The surface this binder covers on its target, a bacterial N-acetyltransferase, is a patch of strands and loops where exposed phenylalanine, tryptophan and leucine side chains sit among glutamines and a few acidic residues. The binder is a helical minibinder of 74 residues. All the structures and binding effects here are computed predictions, with nothing measured at the bench.

Target sequence: MIHPLADVQSQKIGEGTTIWQFCVVLKNAAIGKNCNINCQVFIENKVVIGDNVTIKPGVQIWDGITVEDDVFIGPNVTFTNDLFPKSKNQNFNLKETIIKKELQ

Starting binder: DDYGWEPLFENPEFQKLMQKLAAGDASRADEIEMLRLAIDFIRKQLKDKKLPKQQRRMFKYMLKAEKKMLARLQ

Modelled complex:
Amino acid sequence: MIHPLADVQSQKIGEGTTIWQFCVVLKNAAIGKNCNINCQVFIENKVVIGDNVTIKPGVQIWDGITVEDDVFIGPNVTFTNDLFPKSKNQNFNLKETIIKKELQ
Amino acid sequence: DDYGWEPLFENPEFQKLMQKLAAGDASRADEIEMLRLAIDFIRKQLKDKKLPKQQRRMFKYMLKAEKKMLARLQ
């Protein structure tokens, strides 16, 4: 389900994926099956997101990032580290960045 | 030095609205206010000449999209 208040330009959204309010997903991004993309998430063009991924609010996923299956990108209570995974230090060097599954 | 969403998500009013949204309790007025706060924040960020190119690009995309979303609610 794509929420009406989301701007999802990509046609490559897997079945069962939910994208919530105020998200922006650019044209060339690919998102797998059964993902939960929380509100106010930005996903750029050269992004591949696998299956069963959860992204908490306010996360930014830049060009060059691949998120593997079953990854959980958790909420940060601060706008910097808690809502942007360590990737904010990667904005100058985001090519070939892979966010791997993390044990819970 | 942090050009992300931090000042917006640290705003107590925005945090309150986010909690209502996550709980399914956000009204149309709450969604309008969230968009107004975000749009105002983005405009302030875009005035900063030191804003890195990547963040400037993202904020321009978000601004355009969120203005359309706001217009649909009004």

At the start, binder helices 1 and 2 cover the area around target C39, P57 and G58, helix 3 rests on target F22, and helix 4 stretches from target W62 to target L5. Each round changes the running best, which begins as this design.

## Round 1: E6Y+L21H+E66T

All told, the E6Y+L21H+E66T variant is predicted to bind the target much more weakly. In helix 2, binder L21 lies against target Q21 and C39; histidine hydrogen-bonds to the glutamine but gives up the cysteine. In helix 4, binder E66 hydrogen-bonds to target Q40, which the shorter threonine apparently cannot reach. Binder Y6 finds no lasting partner. The pose shifts, and although binder K68 gains a salt bridge to target D7, binder E31 loses its hydrogen bond to target Q21. The starting design stays.

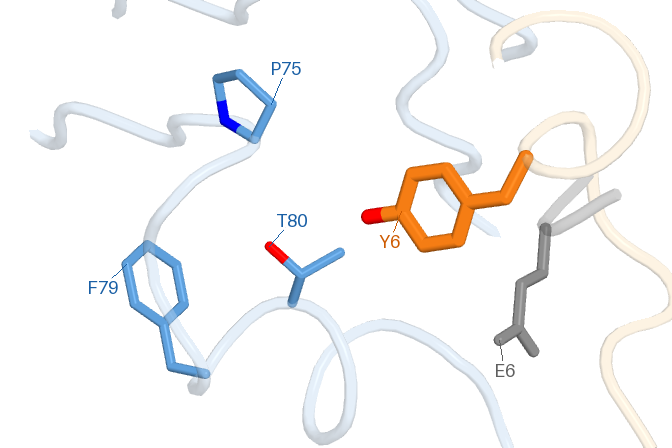
Binder change E6Y near target P75, F79 and T80, with the old side chain gray, the new one orange and target residues blue. Throughout, dashed lines are the polar contacts of just the one model drawn; a bond that most other predictions lack is treated as absent in the text.

## Round 2: Q55Y

Swapped into the running best, the Q55Y change boosts predicted binding. Binder Q55, in helix 4, only grazes target W62, whereas tyrosine settles against it. A broad aromatic ring can bury more of an exposed tryptophan than a flexible amide can, which probably explains the gain. Q55Y is carried forward.

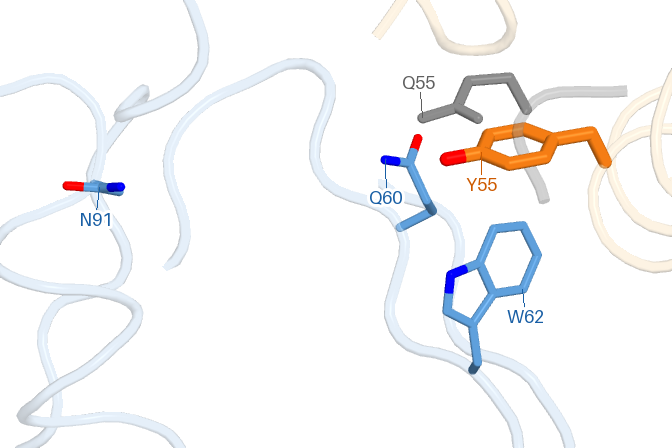
Binder change Q55Y beside target Q60, W62 and N91.

## Round 3: E10A+E31N+A65D

With E10A+E31N+A65D, modelled binding comes out far weaker than for the running best. Binder A65, in helix 4, sits against target D7, so aspartate there brings like charges together. In helix 3, binder N31 touches target L5 and F22 but lacks the glutamate's hydrogen bond to target Q21. Binder position 10 has no stable contact either way. Repulsion and the missing bond are both plausible causes, and the set is dropped.

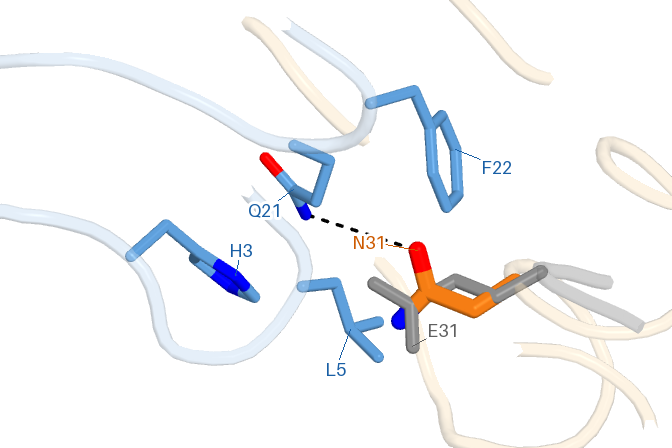
Binder change E31N with target H3, L5, Q21 and F22.

## Round 4: A38K+R57N+R72W

The computed consequence of A38K+R57N+R72W is greatly weakened binding. Helix 4 loses the salt bridge from binder R57 to target E44 and the hydrogen bond from binder R72 to the backbone of target P4. In exchange, the tryptophan leans on target L5 and A6, and binder K38 in helix 3 hydrogen-bonds to target Q40. The pose moves, with binder W5 and F9 both leaving that glutamine, so the long lysine may be displacing them. None of this is kept.

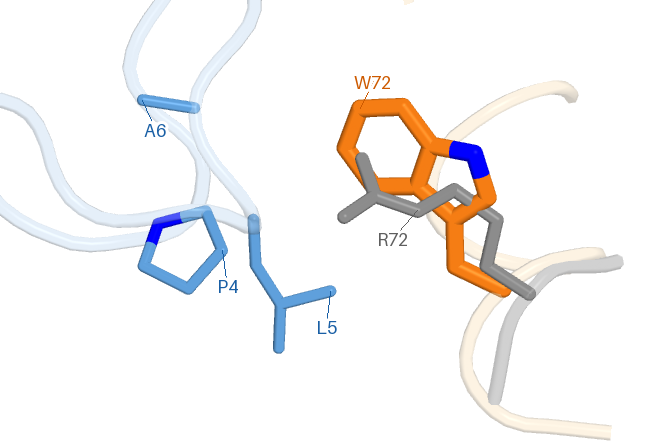
Binder change R72W by target P4, L5 and A6, with the old binder laid onto the new pose.

## Round 5: W5H+E6I+L21Q

When W5H+E6I+L21Q is introduced into the running best, predicted binding declines sharply. In helix 1, binder W5 covers target Q40 and G58, and the smaller histidine holds neither. Glutamine at binder position 21 only skims target Q21 and C39, where leucine fits closely, and binder M18 also comes off that cysteine. Binder I6 picks up target Q60, but this seems too little to replace the lost nonpolar cover. The running best stands.

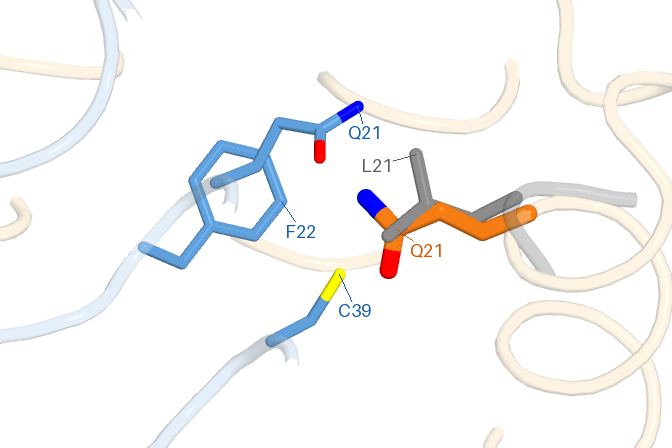
Binder change L21Q facing target Q21, F22 and C39.

## Round 6: L21H+L35Y+Q54Y

The binder with L21H+L35Y+Q54Y is a much weaker predicted hit than the running best. Both tyrosines add contacts: binder Y35 in helix 3 hydrogen-bonds to the backbone of target L5, and binder Y54 in helix 4 reaches target N81 as well as W62. However, binder H21 and M18 let go of target C39, and binder E31 loses target Q21 and F22. L21H is a suspect, since round 1 shows similar losses, though neither round isolates it. The set is discarded.

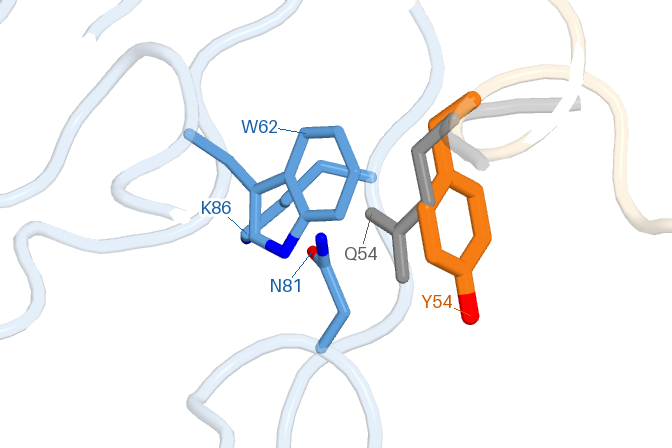
Binder change Q54Y near target W62, N81 and K86, with the old binder overlaid on the new pose.

## Round 7: Y61H

All told, the Y61H variant is expected to bind about as well as the running best. Histidine lies on target L26 and F42 just as tyrosine does, suggesting that a smaller ring suffices at this helix 4 position. Binder Y55 also gains contact with target T78, without evident benefit. The binder keeps Y61.

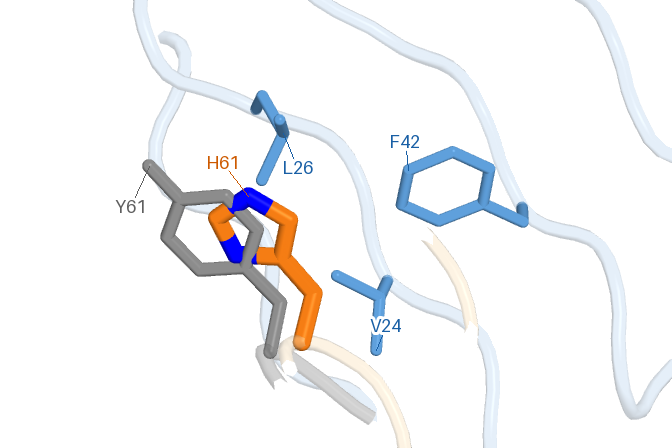
Binder change Y61H against target V24, L26 and F42.

## Round 8: Y55L

Swapped into the running best, the Y55L change impairs modelled binding. Leucine still meets target W62 and even adds target F84, while binder W5 gains target Q60, so the contacts alone don't explain the drop. Perhaps a flat ring suits the tryptophan better than a branched chain does. Binder Y55 stays.

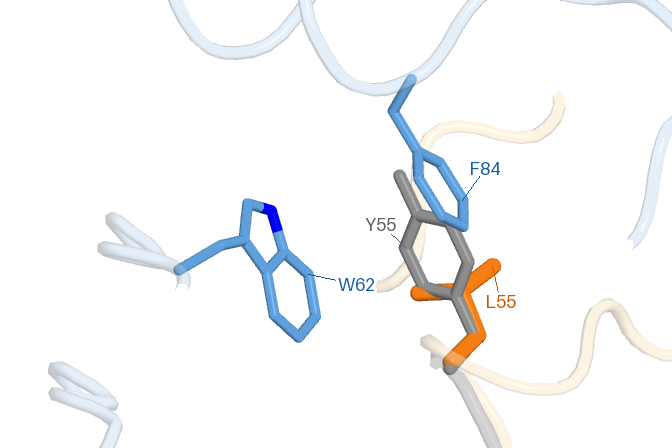
Binder change Y55L with target W62 and F84, the old binder superimposed on the new pose.

## Round 9: E6D+L8Y+A38R

With E6D+L8Y+A38R, predicted binding comes out far weaker than for the running best. Binder positions 6 and 8, in helix 1, make at most glancing contact before or after. Binder R38 hydrogen-bonds to target Q40, and as in round 4 the pose shifts and binder W5 and F9 lose that residue. The repeat suggests that a long, positive side chain here buys its hydrogen bond at the expense of helix 1. These changes are left behind.

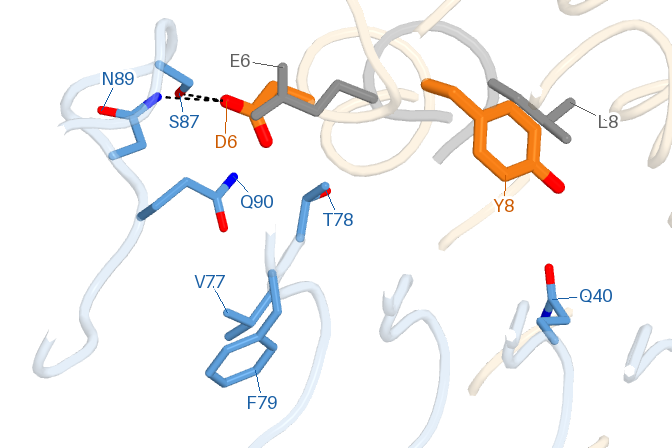
Binder changes E6D+L8Y with target residues including Q40, T78 and F79.

## Round 10: W5N+E6Y+Y61L

The predicted consequence of W5N+E6Y+Y61L is weakened binding. Binder N5 hydrogen-bonds to the backbone of target G58 but lacks tryptophan's contact with target Q40, while binder Y6 finds target N76. In helix 4, binder L61 keeps target F42 and loses target L26, and binder M62 slips off target V24. Thinner coverage of this hydrophobic patch may outweigh the additions. The running best is unchanged.

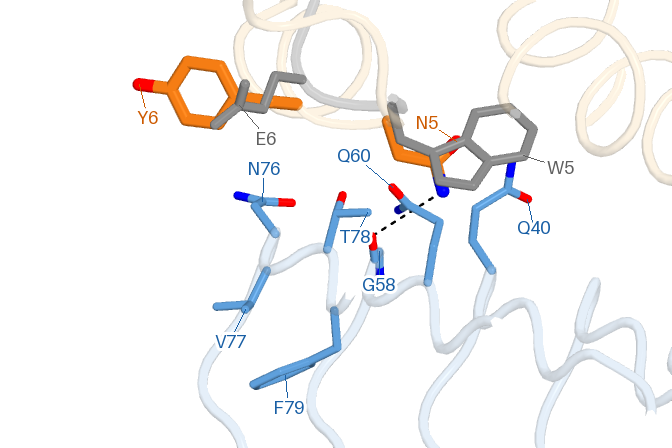
Binder changes W5N+E6Y among target residues including Q40, G58, Q60 and N76.

## Round 11: Y61V+M69L+R72L

When Y61V+M69L+R72L is introduced, computed binding declines. Each change trims the reach of helix 4. Valine holds target F42 but misses target L26. Binder M69 extends across target L5, A6, D7 and F22, whereas the branched leucine meets only target L5 and F22. The side chain of binder L72 cannot donate arginine's hydrogen bond to the backbone of target P4. Any of these losses could contribute, and the set is not adopted.

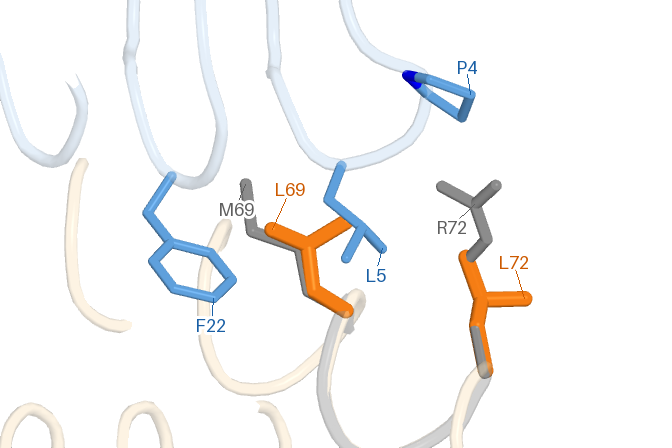
Binder changes M69L+R72L near target P4, L5 and F22, with the old binder laid onto the new pose.

## Round 12: W5L+F14Y+F59Y

The binder with W5L+F14Y+F59Y is a stronger predicted hit than the running best. Leucine at binder position 5 rests on target Q60 in place of target Q40 and G58. In helix 2, the added hydroxyl lets binder Y14 hydrogen-bond to target Q40, where phenylalanine has no lasting contact. Binder position 59, in helix 4, stays off the target. Elsewhere binder F9 gains target N76, and binder A65 takes over target V24 from binder M62. No single change can be credited, and all three are carried forward.

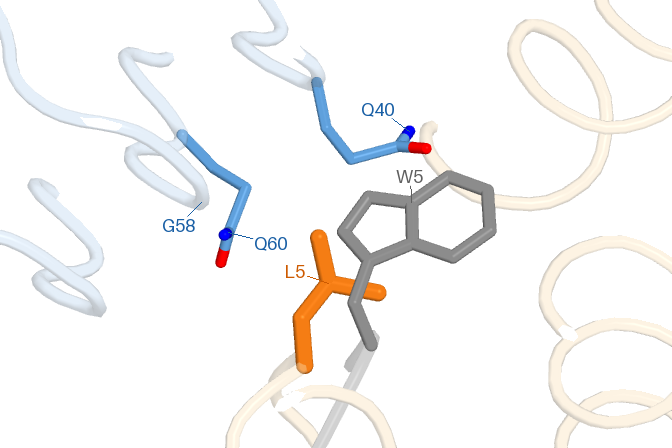
Binder change W5L beside target Q40, G58 and Q60.

## Round 13: Y14F+E31L+M58A

All told, the Y14F+E31L+M58A variant binds about the same in the prediction. Yet it loses the hydrogen bonds from binder Y14 to target Q40 and from binder E31 to target Q21, and binder positions 5 and 58 both leave target Q60. The contacts don't explain this tolerance well, although binder L31 still touches target F22 and binder A58 still touches target F42 and W62. Neither hydrogen bond looks indispensable in this combination. The running best is retained.

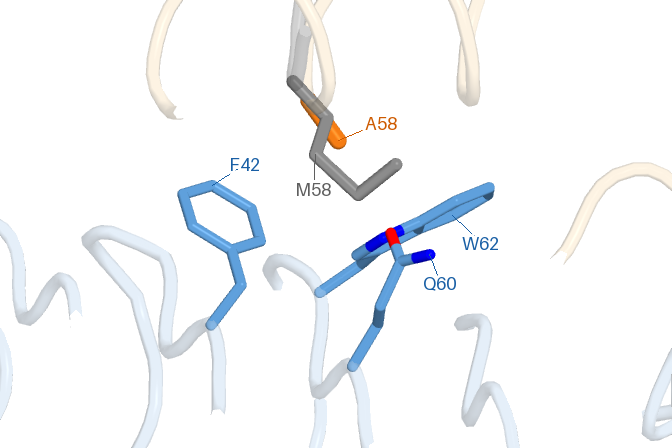
Binder change M58A over target F42, Q60 and W62.

## Round 14: E31H+L35E+R57G

Swapped into the running best, E31H+L35E+R57G severely impairs predicted binding. The variant cannot be placed reliably on the target, so only the old contacts offer clues. Binder E31 and L35 flank target F22, and replacing the leucine with glutamate would put a charge against that ring. Glycine at binder position 57 removes the salt bridge to target E44 and may also loosen helix 4. The set is dropped.

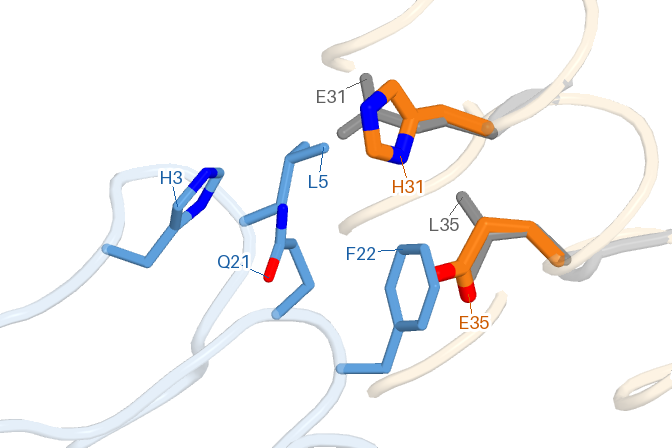
Binder changes E31H+L35E near target H3, L5, Q21 and F22, with the variant laid onto the earlier design's pose.

## Round 15: E6G

With E6G, modelled binding comes out about equal to the running best. In the current design binder E6 lies against target K88, while glycine merely brushes target L83. Since the whole side chain can go, that contact probably contributes little. The binder keeps E6.

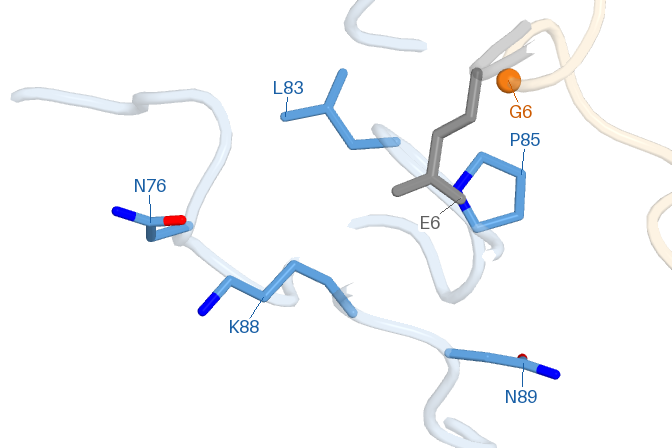
Binder change E6G with target N76, L83, P85, K88 and N89.

## Round 16: L5H+M18I+L73W

The expected consequence of L5H+M18I+L73W is weakened binding. Histidine at binder position 5 gives up target Q60 and, as in round 5, finds no stable partner. In helix 2, the shorter isoleucine hardly reaches target C39 and P57, which binder M18 covers. At the end of helix 4, binder W73 meets target L5 just as leucine does. The first two changes look the likelier causes, and none is kept.

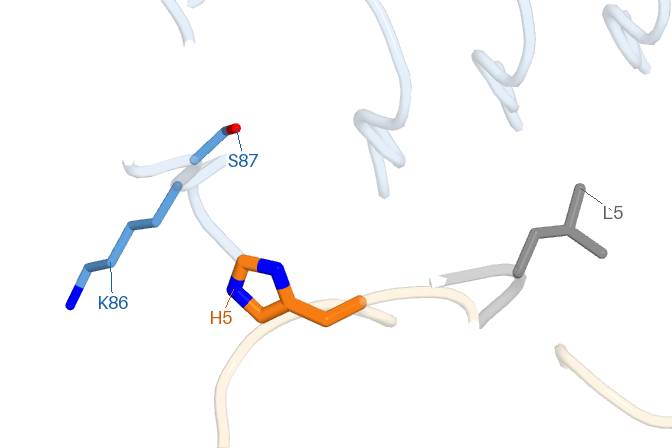
Binder change L5H with target K86 and S87, the old binder overlaid on the new pose.

## The resulting design and what the target wants

The best design overall comes from round 12. It carries W5L+F14Y+Q55Y+F59Y and is predicted to bind more strongly than the start, with a confidently modelled interface.

Final binder: DDYGLEPLFENPEYQKLMQKLAAGDASRADEIEMLRLAIDFIRKQLKDKKLPKQYRRMYKYMLKAEKKMLARLQ

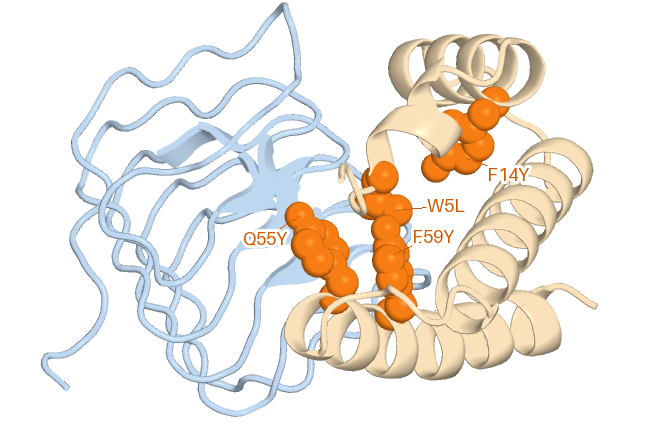
The whole final complex, with the target pale blue, the binder pale orange and side chains that differ from the start as orange spheres.

The predictions favor broad nonpolar coverage of this surface. The clearest lesson is tyrosine at binder position 55 against target W62, where it beats both glutamine and leucine as a single change. A ring at binder position 61, tyrosine or histidine, spans target L26 and F42. Combined changes give less certain support to binder M18 and L21 around target C39, binder L35 and M69 around target F22, and a hydrophobic residue at binder position 5, with binder F9 staying on target Q40.

The favored design also keeps polar links from binder R57 to target E44, binder E66 to target Q40 and binder R72 to the backbone of target P4, though none is tested alone. Binder position 6 tolerates glycine, and positions 14, 31 and 58 accept nonpolar replacements together.

The predictions argue against an acid at binder position 65 beside target D7, a long positive side chain at binder position 38, and polar replacements for the binder's interface leucines. Above all, they disfavor gaining a new hydrogen bond while giving up the packing around it.